The target is a thioredoxin family protein, and the binder is a nanobody, a single antibody domain that binds mainly through three loops called CDR1, CDR2 and CDR3. Residues are numbered sequentially along each chain as shown.

Target sequence: MDIKILGTGCCNCLRLEVLVLEVLDELRVRGATVEKVADERTMSYFLVGDSPPGLVINGELVSAGRVPSKSEISRWITKVMGEIEHE

Starting binder sequence: QVQLVESGGGLVQAGGSLRLSCAASGYTSSIVVIGWFRQAPGKEREGVAAMNSSGSMTLYADSVKGRFTISRDKGKNTVYLQMDSLKPEDTATYYCAAFVRESDYNYSIQWGQGTQVTVSS

Predicted starting complex, target first:
């Protein structure tokens, strides 16, 4: 599972970082990678340059321009965990 | 409450290393994330490295990846930042921060006093 947090280090970007790290701990996720990404090219590719933060899970943008709730993030990660087990 | 005490800052030549320590005390079981921030003169405070409570996941700023390592003591009350291959642009005041969950939507942040790191060319 690959998680990218797209943003420039704003207060909302920090909130998203904390939420992601917390949810991964609560769900006891193994084999995940988390990366902060602020490079202009990547943010433009996902159309997040004007509306940080962005959240990308396994290459899919699941949220942009807002801080998702803890339960939303938990649901998205749980969905991906279920997909990995079936493959 | 949670208290944080930082140490290990100083003056070092470019290419050198320093190890920062952050000793946490008080109600430490309430901490969900702990990490390091830095602020250089005239710049906004930025996140450097963070670790979740179990230590299973870490997060780094792009500018420090491969050079800095966040870790924790086996006893879980001390968090470290190992800083290798230091550059003049790493010069800043470094702060330890503990993120304490208040509700589903809010956390509070406990900050350390800050420790100065100066990297000369």
């Amino acid at each position: 599972m690959d998680i990218k947090i797209l943003g420039t280090g704003c207060c909302n970007c920090l909130r998203l970082e904390v939420l992601v790290l917390e949810v991964l701990d609560e769900l006891r996720v193994r084999g995940a990678t988390v990366e902060k990404v602020a490079d202009e090219r990547t943010m433009s590719y996902f159309l997040v340059g004007d509306s940080p933060p962005g959240l990308v899970i396994n290459g899919e943008l699941v949220s942009a321009g807002r801080v998702p709730s803890k339960s939303e993030i938990s649901r998205w990660i749980t969905k991906v965990m279920g997909e990995i087990e079936h493959e | 409450q949670v208290q944080l005490v930082e140490s290990g800052g100083g003056l070092v030549q470019a290419g050198g290393s320093l190890r920062l320590s952050c000793a946490a005390s008080g109600y430490t079981s309430s901490i969900v994330v702990i990490g390091w921030f830095r602020q250089a003169p005239g710049k906004e405070r930025e996140g450097v490295a963070a670790m979740n409570s179990s230590g299973s996941m870490t997060l780094y700023a792009d500018s420090v990846k491969g050079r800095f390592t966040i870790s924790r003591d086996k006893g879980k009350n001390t968090v470290y930042l190992q800083m290798d291959s230091l550059k003049p642009e790493d010069t800043a005041t470094y702060y330890c921060a503990a993120f304490v969950r208040e509700s589903d939507y809010n956390y509070s942040i406990q900050w350390g006093q800050g420790t100065q790191v100066t990297v000369s060319s």

Every structure, contact and ranking described here is computed, and none has been measured in a laboratory.

### Round 1: S54R, S56I, T58F

All three substitutions fall in CDR2 of the starting design, which is the first incumbent, or running best. S54 hydrogen-bonds to the target's D25 through both its backbone and its side chain. S56 only grazes D25, and T58 only grazes the target's V34. The changes put a long positive side chain at 54, a greasy branched one at 56 and an aromatic ring at 58.

The triple variant is predicted to be harmful, ranking far below the incumbent, which stays in place. The model finds no placement it can trust for the new side chains, so there are no new contacts to read. The cause can't be assigned to any one of the three.

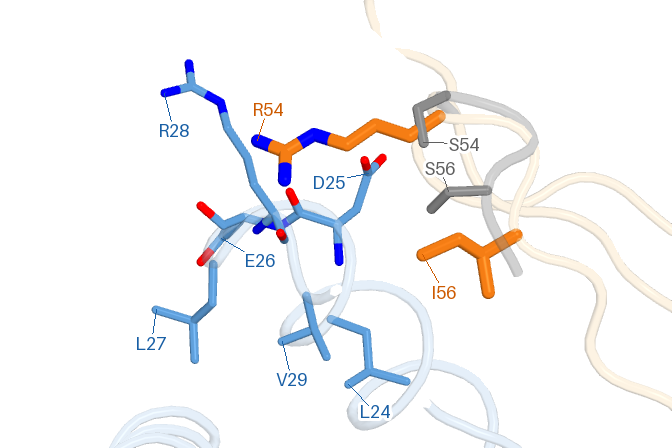
S54R and S56I laid onto the earlier design's pose, near the target's D25, R28 and V29, with the old side chains in gray, the new ones in orange and the target's residues in blue. Only one of the repeated predictions is pictured each time, with dashes for its possible hydrogen bonds; the text follows the consensus of the predictions, so the two can differ.

### Round 2: S53R, T58F, Y107F

S53, in CDR2, gives a backbone hydrogen bond to the target's D25. T58 lightly touches the target's V34. Y107, in CDR3, packs against the target's R15 and V18, and Y107F keeps its ring while removing the polar hydroxyl.

This variant is superior by the score and becomes the incumbent, so R53, F58 and F107 are carried forward. R53 keeps the backbone bond to D25, F58 adds a light touch on the target's L21, and F107 holds the same packing as the tyrosine did. One contact disappears: the salt bridge between the binder's K65 and the target's E35. A nonpolar ring plausibly suits the greasy V18, but the three changes came together and none can claim the gain.

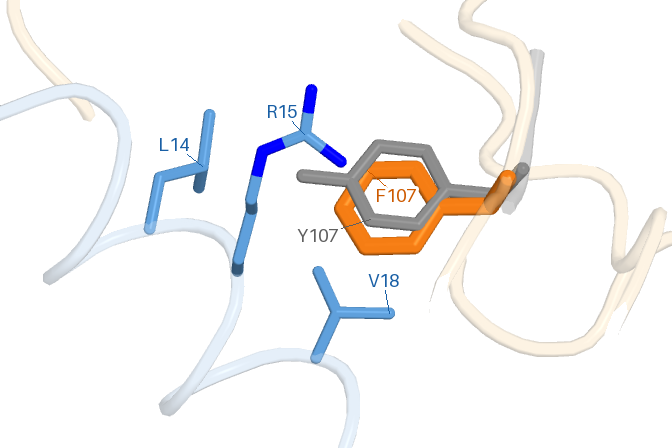
Y107F beside the target's L14, R15 and V18.

### Round 3: S56I, I109V

S56 still makes only slight contact with the target's D25. I109, near the end of CDR3, brushes the target's L14, and I109V trims it by one carbon.

The pair ranks worse, and the incumbent stays. I56 now lightly touches the target's V29 and R30, while V109 has no lasting contact with the target. R53 also loses its backbone hydrogen bond to D25. The smaller valine may simply reach less of L14, though the contacts don't show which substitution matters more.

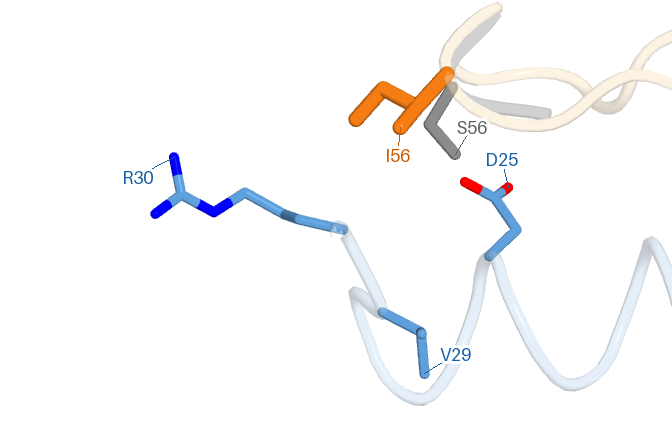
S56I near the target's D25, V29 and R30.

### Round 4: S54R, S56I

Two CDR2 substitutions are tried on the incumbent, which already carries F58. S54 holds the target's D25 by backbone and side-chain hydrogen bonds, and S56 barely meets D25. Arginine brings positive charge toward an acidic residue, and isoleucine offers a nonpolar surface.

Predicted binding is weaker, so neither change is kept. That is surprising from the contacts alone. R54 forms a salt bridge with D25 and keeps hydrogen bonds to it, although it also sits near the target's R28, which has the same charge. I56 packs on the target's R30, and the binder's Y105 gains a backbone hydrogen bond to the target's R15. R53 loses its backbone bond to D25. The contact list doesn't explain the drop, a reminder that more contacts need not mean a better rank.

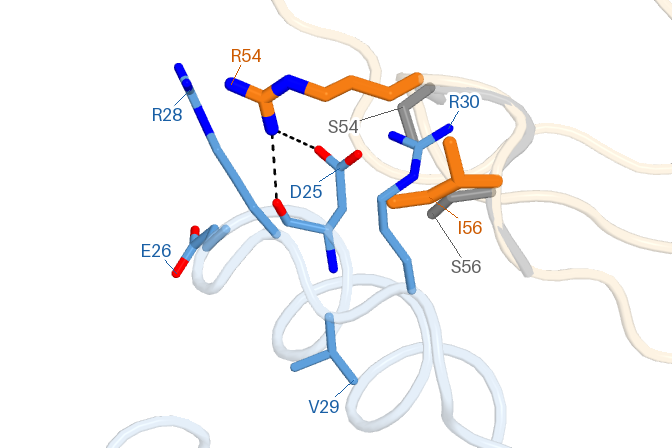
S54R and S56I near the target's D25, R28 and R30.

### Round 5: R53K, S54Q

R53 offers D25 a backbone hydrogen bond, and R53K keeps the positive charge on a different side chain. S54 bonds to the same aspartate through backbone and side chain, and S54Q replaces it with a longer, uncharged polar group.

The double variant is far inferior by the score, and the incumbent remains. Neither new residue can be placed reliably. Both substitutions keep some polar character, so polarity alone is evidently not enough here, but the result can't say which of the two does the damage.

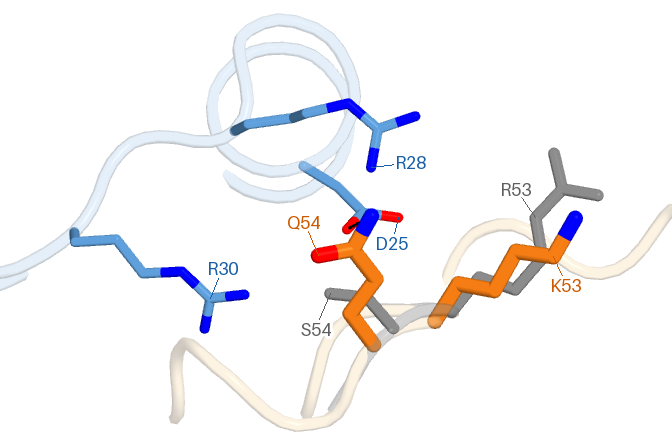
R53K and S54Q near the target's D25, R28 and R30.

### Round 6: L59Y, R101H

L59, in CDR2, packs against a broad patch of the target: E17, L21, V34, E35 and K36. L59Y puts a bulkier ring with a hydroxyl there. R101, in CDR3, forms a salt bridge with the target's E22 and sits near the like-charged K70. Histidine at 101 is usually uncharged near neutral pH.

The pair is predicted to be strongly harmful, and the incumbent is unchanged. The modelled interface becomes too uncertain to describe. Losing a dependable positive charge opposite E22 is a plausible contributor, but the change at L59 is an equally open suspect.

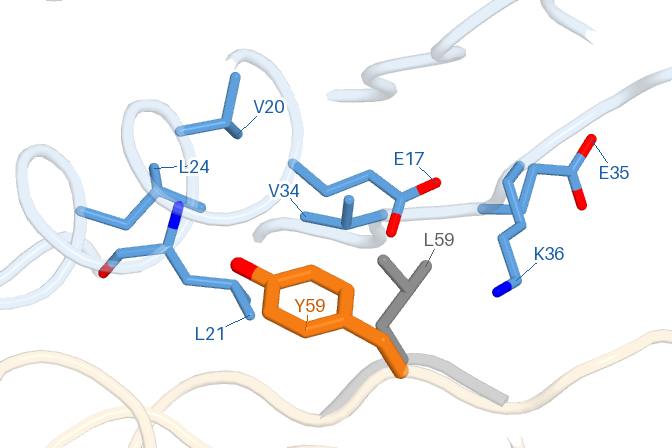
L59Y laid onto the earlier design's pose, near the target's E17, L21, V34 and K36.

### Round 7: Y105F, F107W

Both positions are in CDR3. Y105 packs on the target's S69, and Y105F removes its hydroxyl. F107 packs on the target's R15 and V18, and F107W enlarges the ring.

Together these substitutions look harmless: the variant ranks about level with the incumbent, which is kept. F105 now only skims the target's R15, while W107 packs on the same two residues as the phenylalanine. The likely reading is that position 107 accepts different aromatic side chains, since its packing survives the change in size.

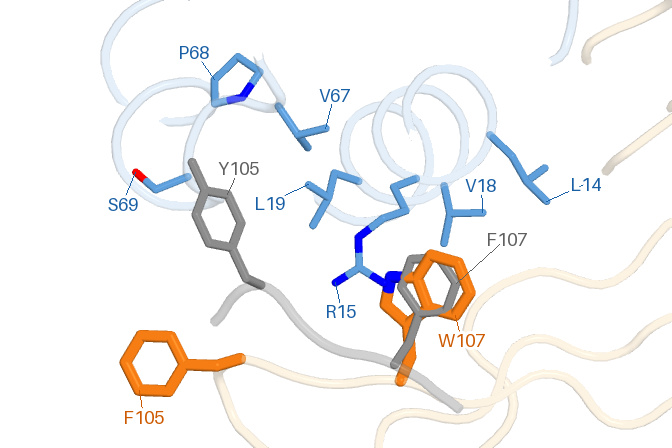
Y105F and F107W near the target's R15, V18, V67 and S69.

### Round 8: A50Q, F58Y, F99I

A50, in CDR2, lightly touches the target's L21, and A50Q makes it larger and polar. F58 makes faint contact with L21 and V34, and F58Y adds a hydroxyl. F99, in CDR3, packs on the target's L14 and V18, and F99I swaps its flat ring for a branched chain.

The triple variant ranks much worse and is dropped. No dependable set of contacts survives for any of the three. F99 had the most substantial packing of the group, so losing its ring is a reasonable suspect, but not a proven one.

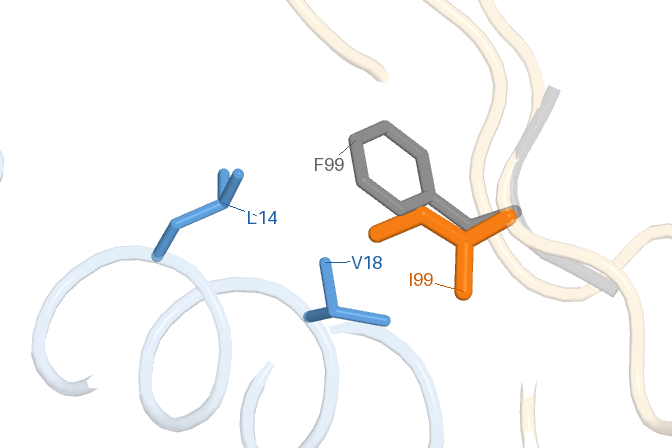
F99I laid onto the earlier design's pose, beside the target's L14 and V18.

### Round 9: D104P, Y105W

D104, in CDR3, lies lightly against the target's K70 and S71, and D104P removes its negative charge. Next to it, Y105 packs on the target's S69, and Y105W keeps an aromatic side chain but makes it larger.

By the score this is a near tie, so the incumbent stays. P104 has no stable contact with the target, and W105 only touches R15 in passing. D104 contributed little contact to begin with, which probably explains why its loss is tolerated.

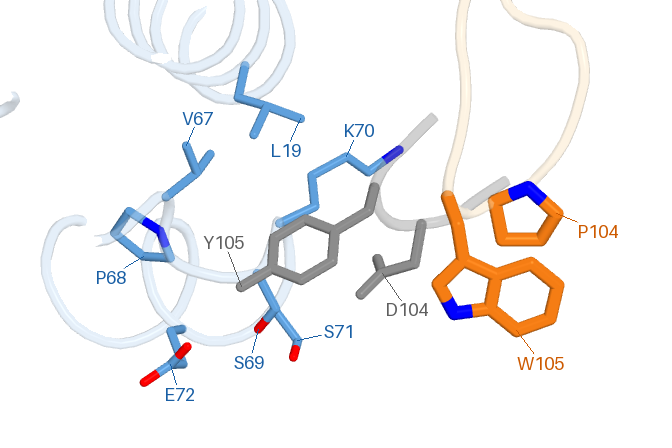
D104P and Y105W near the target's V67, S69, K70 and S71.

### Round 10: N52R, F58T, L59V

All three positions are in CDR2. N52 uses its side chain to hydrogen-bond to the backbone of the target's L21, and it also packs on L21 and D25. F58 slightly touches L21 and V34, and F58T restores the starting residue. L59 packs across E17, L21, V34, E35 and K36, and L59V shortens it.

The variant is predicted to be very harmful, and the incumbent holds. None of the replacements settles into a believable position. Two well-connected residues change at once, so the loss could come from N52R, from L59V or from both.

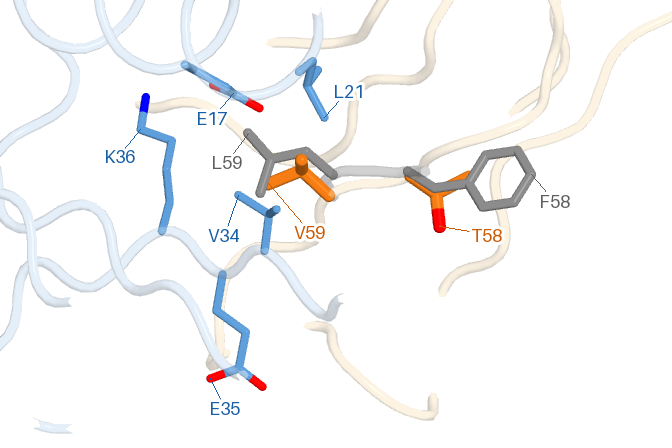
F58T and L59V near the target's E17, L21, V34 and K36.

### Round 11: F99V, Y105F

F99 packs on the target's L14 and V18, and F99V leaves a much smaller, nonaromatic side chain. Y105 packs on S69, and Y105F removes only the hydroxyl.

Predicted binding is far weaker, and the incumbent is retained. The modelled contacts can't be trusted at either site. Y105F was harmless alongside F107W in Round 7, so suspicion leans toward F99V: valine probably fills less of the space beside L14 and V18.

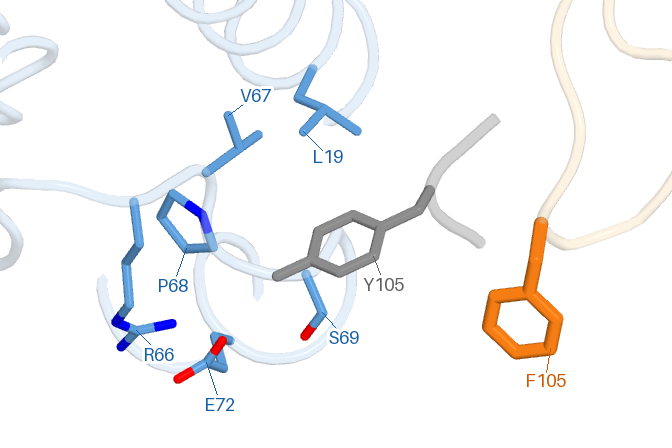
Y105F laid onto the earlier design's pose, near the target's L19, V67 and S69.

### Round 12: V32T, F99W, R101Y

V32, in CDR1, packs on the target's E22, and V32T makes it more polar. F99 packs on L14 and V18, and F99W keeps aromaticity but adds bulk. R101 forms a salt bridge with E22, and R101Y removes the charge.

This combination is greatly inferior by the score, so nothing carries forward. The model gives no reliable new arrangement. Losing the charge opposite E22 probably hurts, as it may have in Round 6, but the other two substitutions can't be cleared.

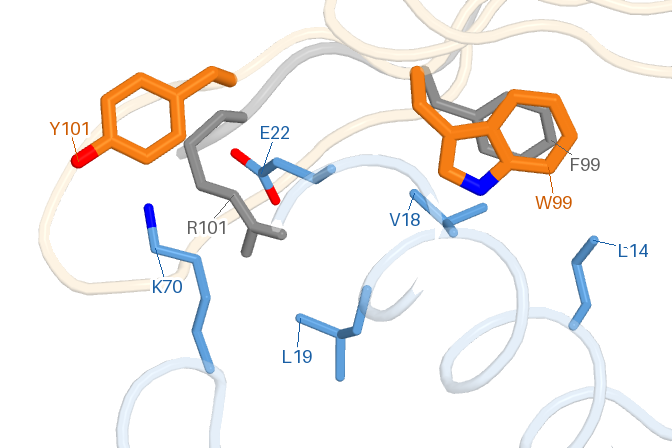
F99W and R101Y laid onto the earlier design's pose, near the target's L14, V18 and E22.

### Round 13: F99V, Y105Q

F99V returns, again replacing the ring that packs on L14 and V18. This time its partner is Y105Q, which exchanges the aromatic side chain resting on S69 for a flexible polar one.

The pair ranks far worse, leaving the incumbent in place. Neither replacement has a position worth interpreting. The smaller side chain at 99 is again a plausible cause, although Y105Q also removes a ring and may share the blame.

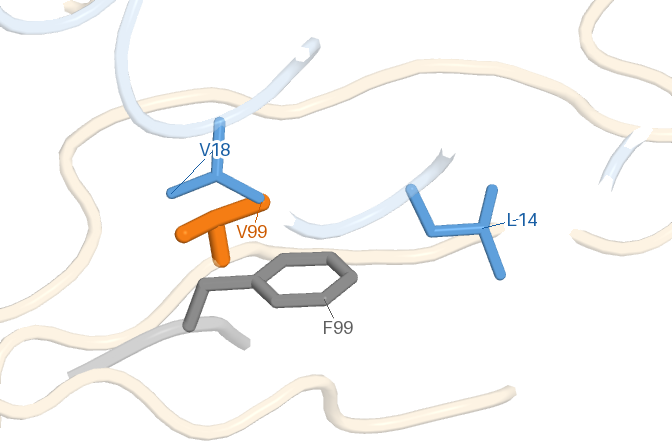
F99V beside the target's L14 and V18.

### Round 14: A50G, F99P

A50 makes a slight contact with the target's L21, and A50G removes its small side chain. F99P replaces the ring against L14 and V18 with a compact, rigid residue.

The double variant is predicted to be severely harmful, and the incumbent survives. There is again no trustworthy interface to compare. Proline lacks the aromatic surface of F99, a likely handicap, but A50G hasn't been tested apart from it.

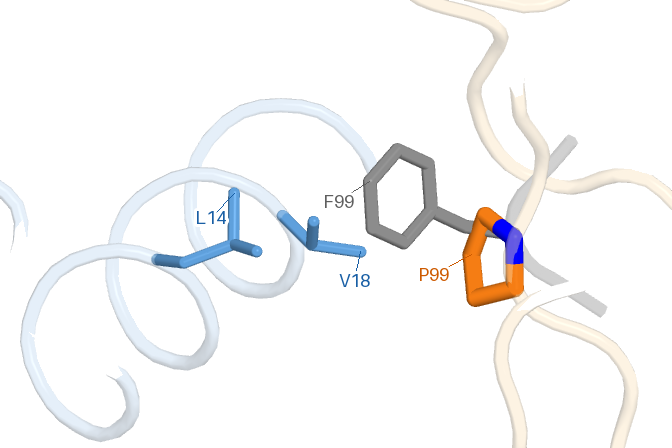
F99P laid onto the earlier design's pose, beside the target's L14 and V18.

### Round 15: S56T, L59M

S56 barely contacts the target's D25, and S56T adds one methyl group. L59 packs on E17, L21, V34, E35 and K36, and L59M substitutes a more flexible nonpolar chain.

The variant ranks worse, though not drastically, and the incumbent stays. T56 still just touches D25. M59 keeps most of the packing but loses E35, and N52 loses its side-chain hydrogen bond to the backbone of L21. That lost bond may account for part of the decline.

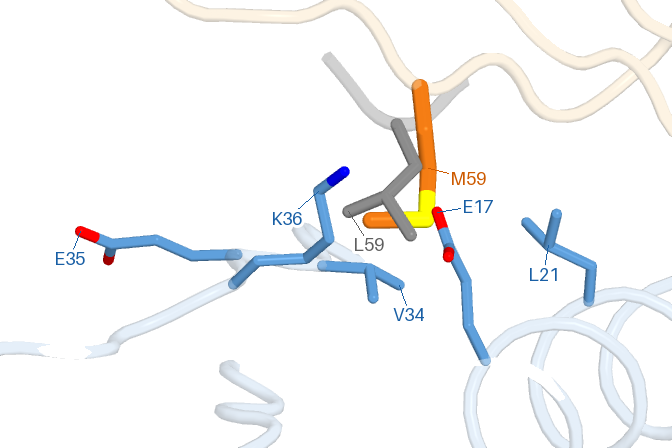
L59M near the target's E17, L21, V34, E35 and K36.

### Round 16: S54R, M57A

S54 hydrogen-bonds to the target's D25 through backbone and side chain. M57, also in CDR2, packs on the target's L24, A32, T33 and V34, and M57A cuts it down to a single methyl group.

This pair is superior and becomes the incumbent, carrying R54 and A57 forward. R54 packs on D25 and R28 and forms a salt bridge with D25, despite the like charge of R28. A57 packs only on L24. K65 regains its salt bridge with E35, D62 sits near that same acidic residue, and R53 loses its backbone bond to D25. Opposite charges at R54 and D25 plausibly help, but Round 4 had that attraction too and ranked worse, so the setting around R54 seems to matter.

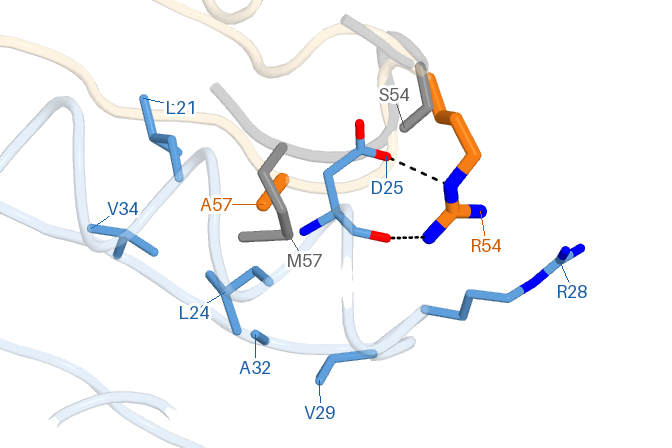
S54R and M57A near the target's L24, D25, R28 and A32.

### Round 17: R53Y, L59Y, R101H

In the new incumbent, R53 only grazes the target's D25, and R53Y trades its charge for a ring. L59 packs on E17, V34 and K36, and R101 forms a salt bridge with E22. L59Y and R101H return together on this changed background.

The result is far inferior by the score, and the incumbent is kept. No clear placement emerges for the three new residues. Weakening the positive charge opposite E22 remains a plausible cause, but L59Y has accompanied R101H both times, so the two stay entangled.

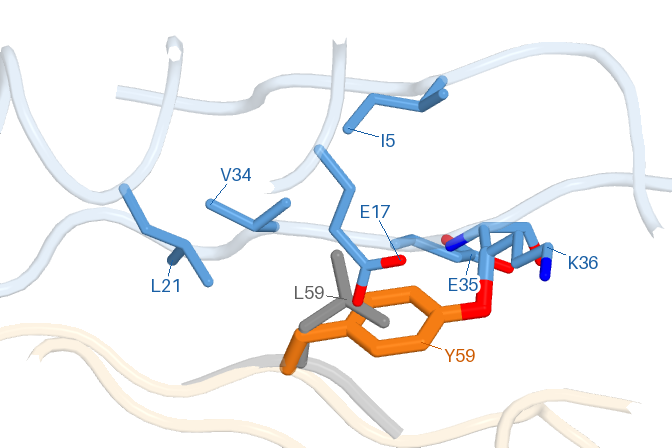
L59Y near the target's E17, L21, V34 and K36.

### Round 18: S56I, A57S

S56 slightly touches the target's D25 and V29, and S56I makes it nonpolar and larger. A57 packs on L24, and A57S adds a small hydroxyl.

Predicted binding is far stronger, and this variant becomes the incumbent. I56 packs on R28, V29 and R30 and shares a backbone-to-backbone hydrogen bond with G31. S57 packs on L24 and A32, and its side chain hydrogen-bonds to the backbone of V29. F58 gains backbone-to-backbone bonds with A32 and V34, and L59 packs on L21 again. The likely reason is this combined gain in packing and hydrogen bonding. S56I ranked worse in three earlier combinations, so its value appears to depend on its neighbors.

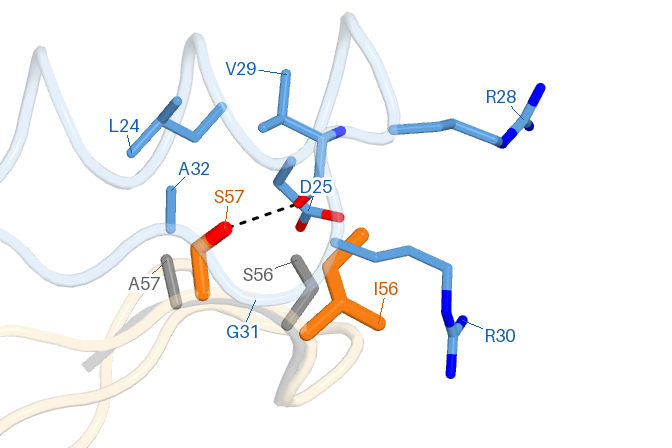
S56I and A57S near the target's L24, V29, R30, G31 and A32.

### The overall best design

The Round 18 variant is the overall best and ranks far above the starting design. It differs from the start by S53R, S54R, S56I, M57S, T58F and Y107F.

Final binder sequence: QVQLVESGGGLVQAGGSLRLSCAASGYTSSIVVIGWFRQAPGKEREGVAAMNRRGISFLYADSVKGRFTISRDKGKNTVYLQMDSLKPEDTATYYCAAFVRESDYNFSIQWGQGTQVTVSS

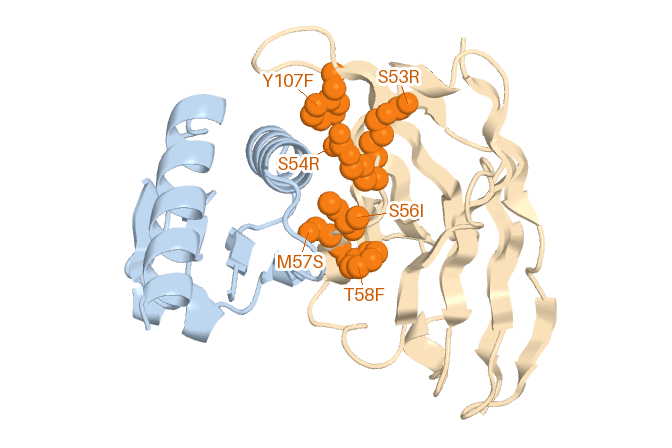
The whole final complex, with the target in pale blue, the binder in pale orange and the side chains that differ from the start as orange spheres.

### What this target wants from a binder

The predictions favor a CDR2 that runs along the target's 28–36 stretch, joined by backbone hydrogen bonds from I56, F58 and the neighboring Y60. Within it, position 54 favors a positive side chain facing D25, and position 56 a nonpolar one against V29, but both depend on context. A small polar serine at 57 goes with the best result. L59 is best left alone: tyrosine, valine and methionine all came with losses, though never as single changes. N52 also merits keeping for its bond to the backbone of L21.

In CDR3, the predictions favor phenylalanine at 99, against L14 and V18. Isoleucine, valine, tryptophan and proline all ranked far worse there, always alongside other changes. Position 107 wants an aromatic side chain, and 105 tolerates several. R101 should stay positive to face E22, while K65 can do the same for E35.

What to avoid is swapping these anchors for smaller, bulkier or uncharged side chains, or judging a substitution apart from its neighbors.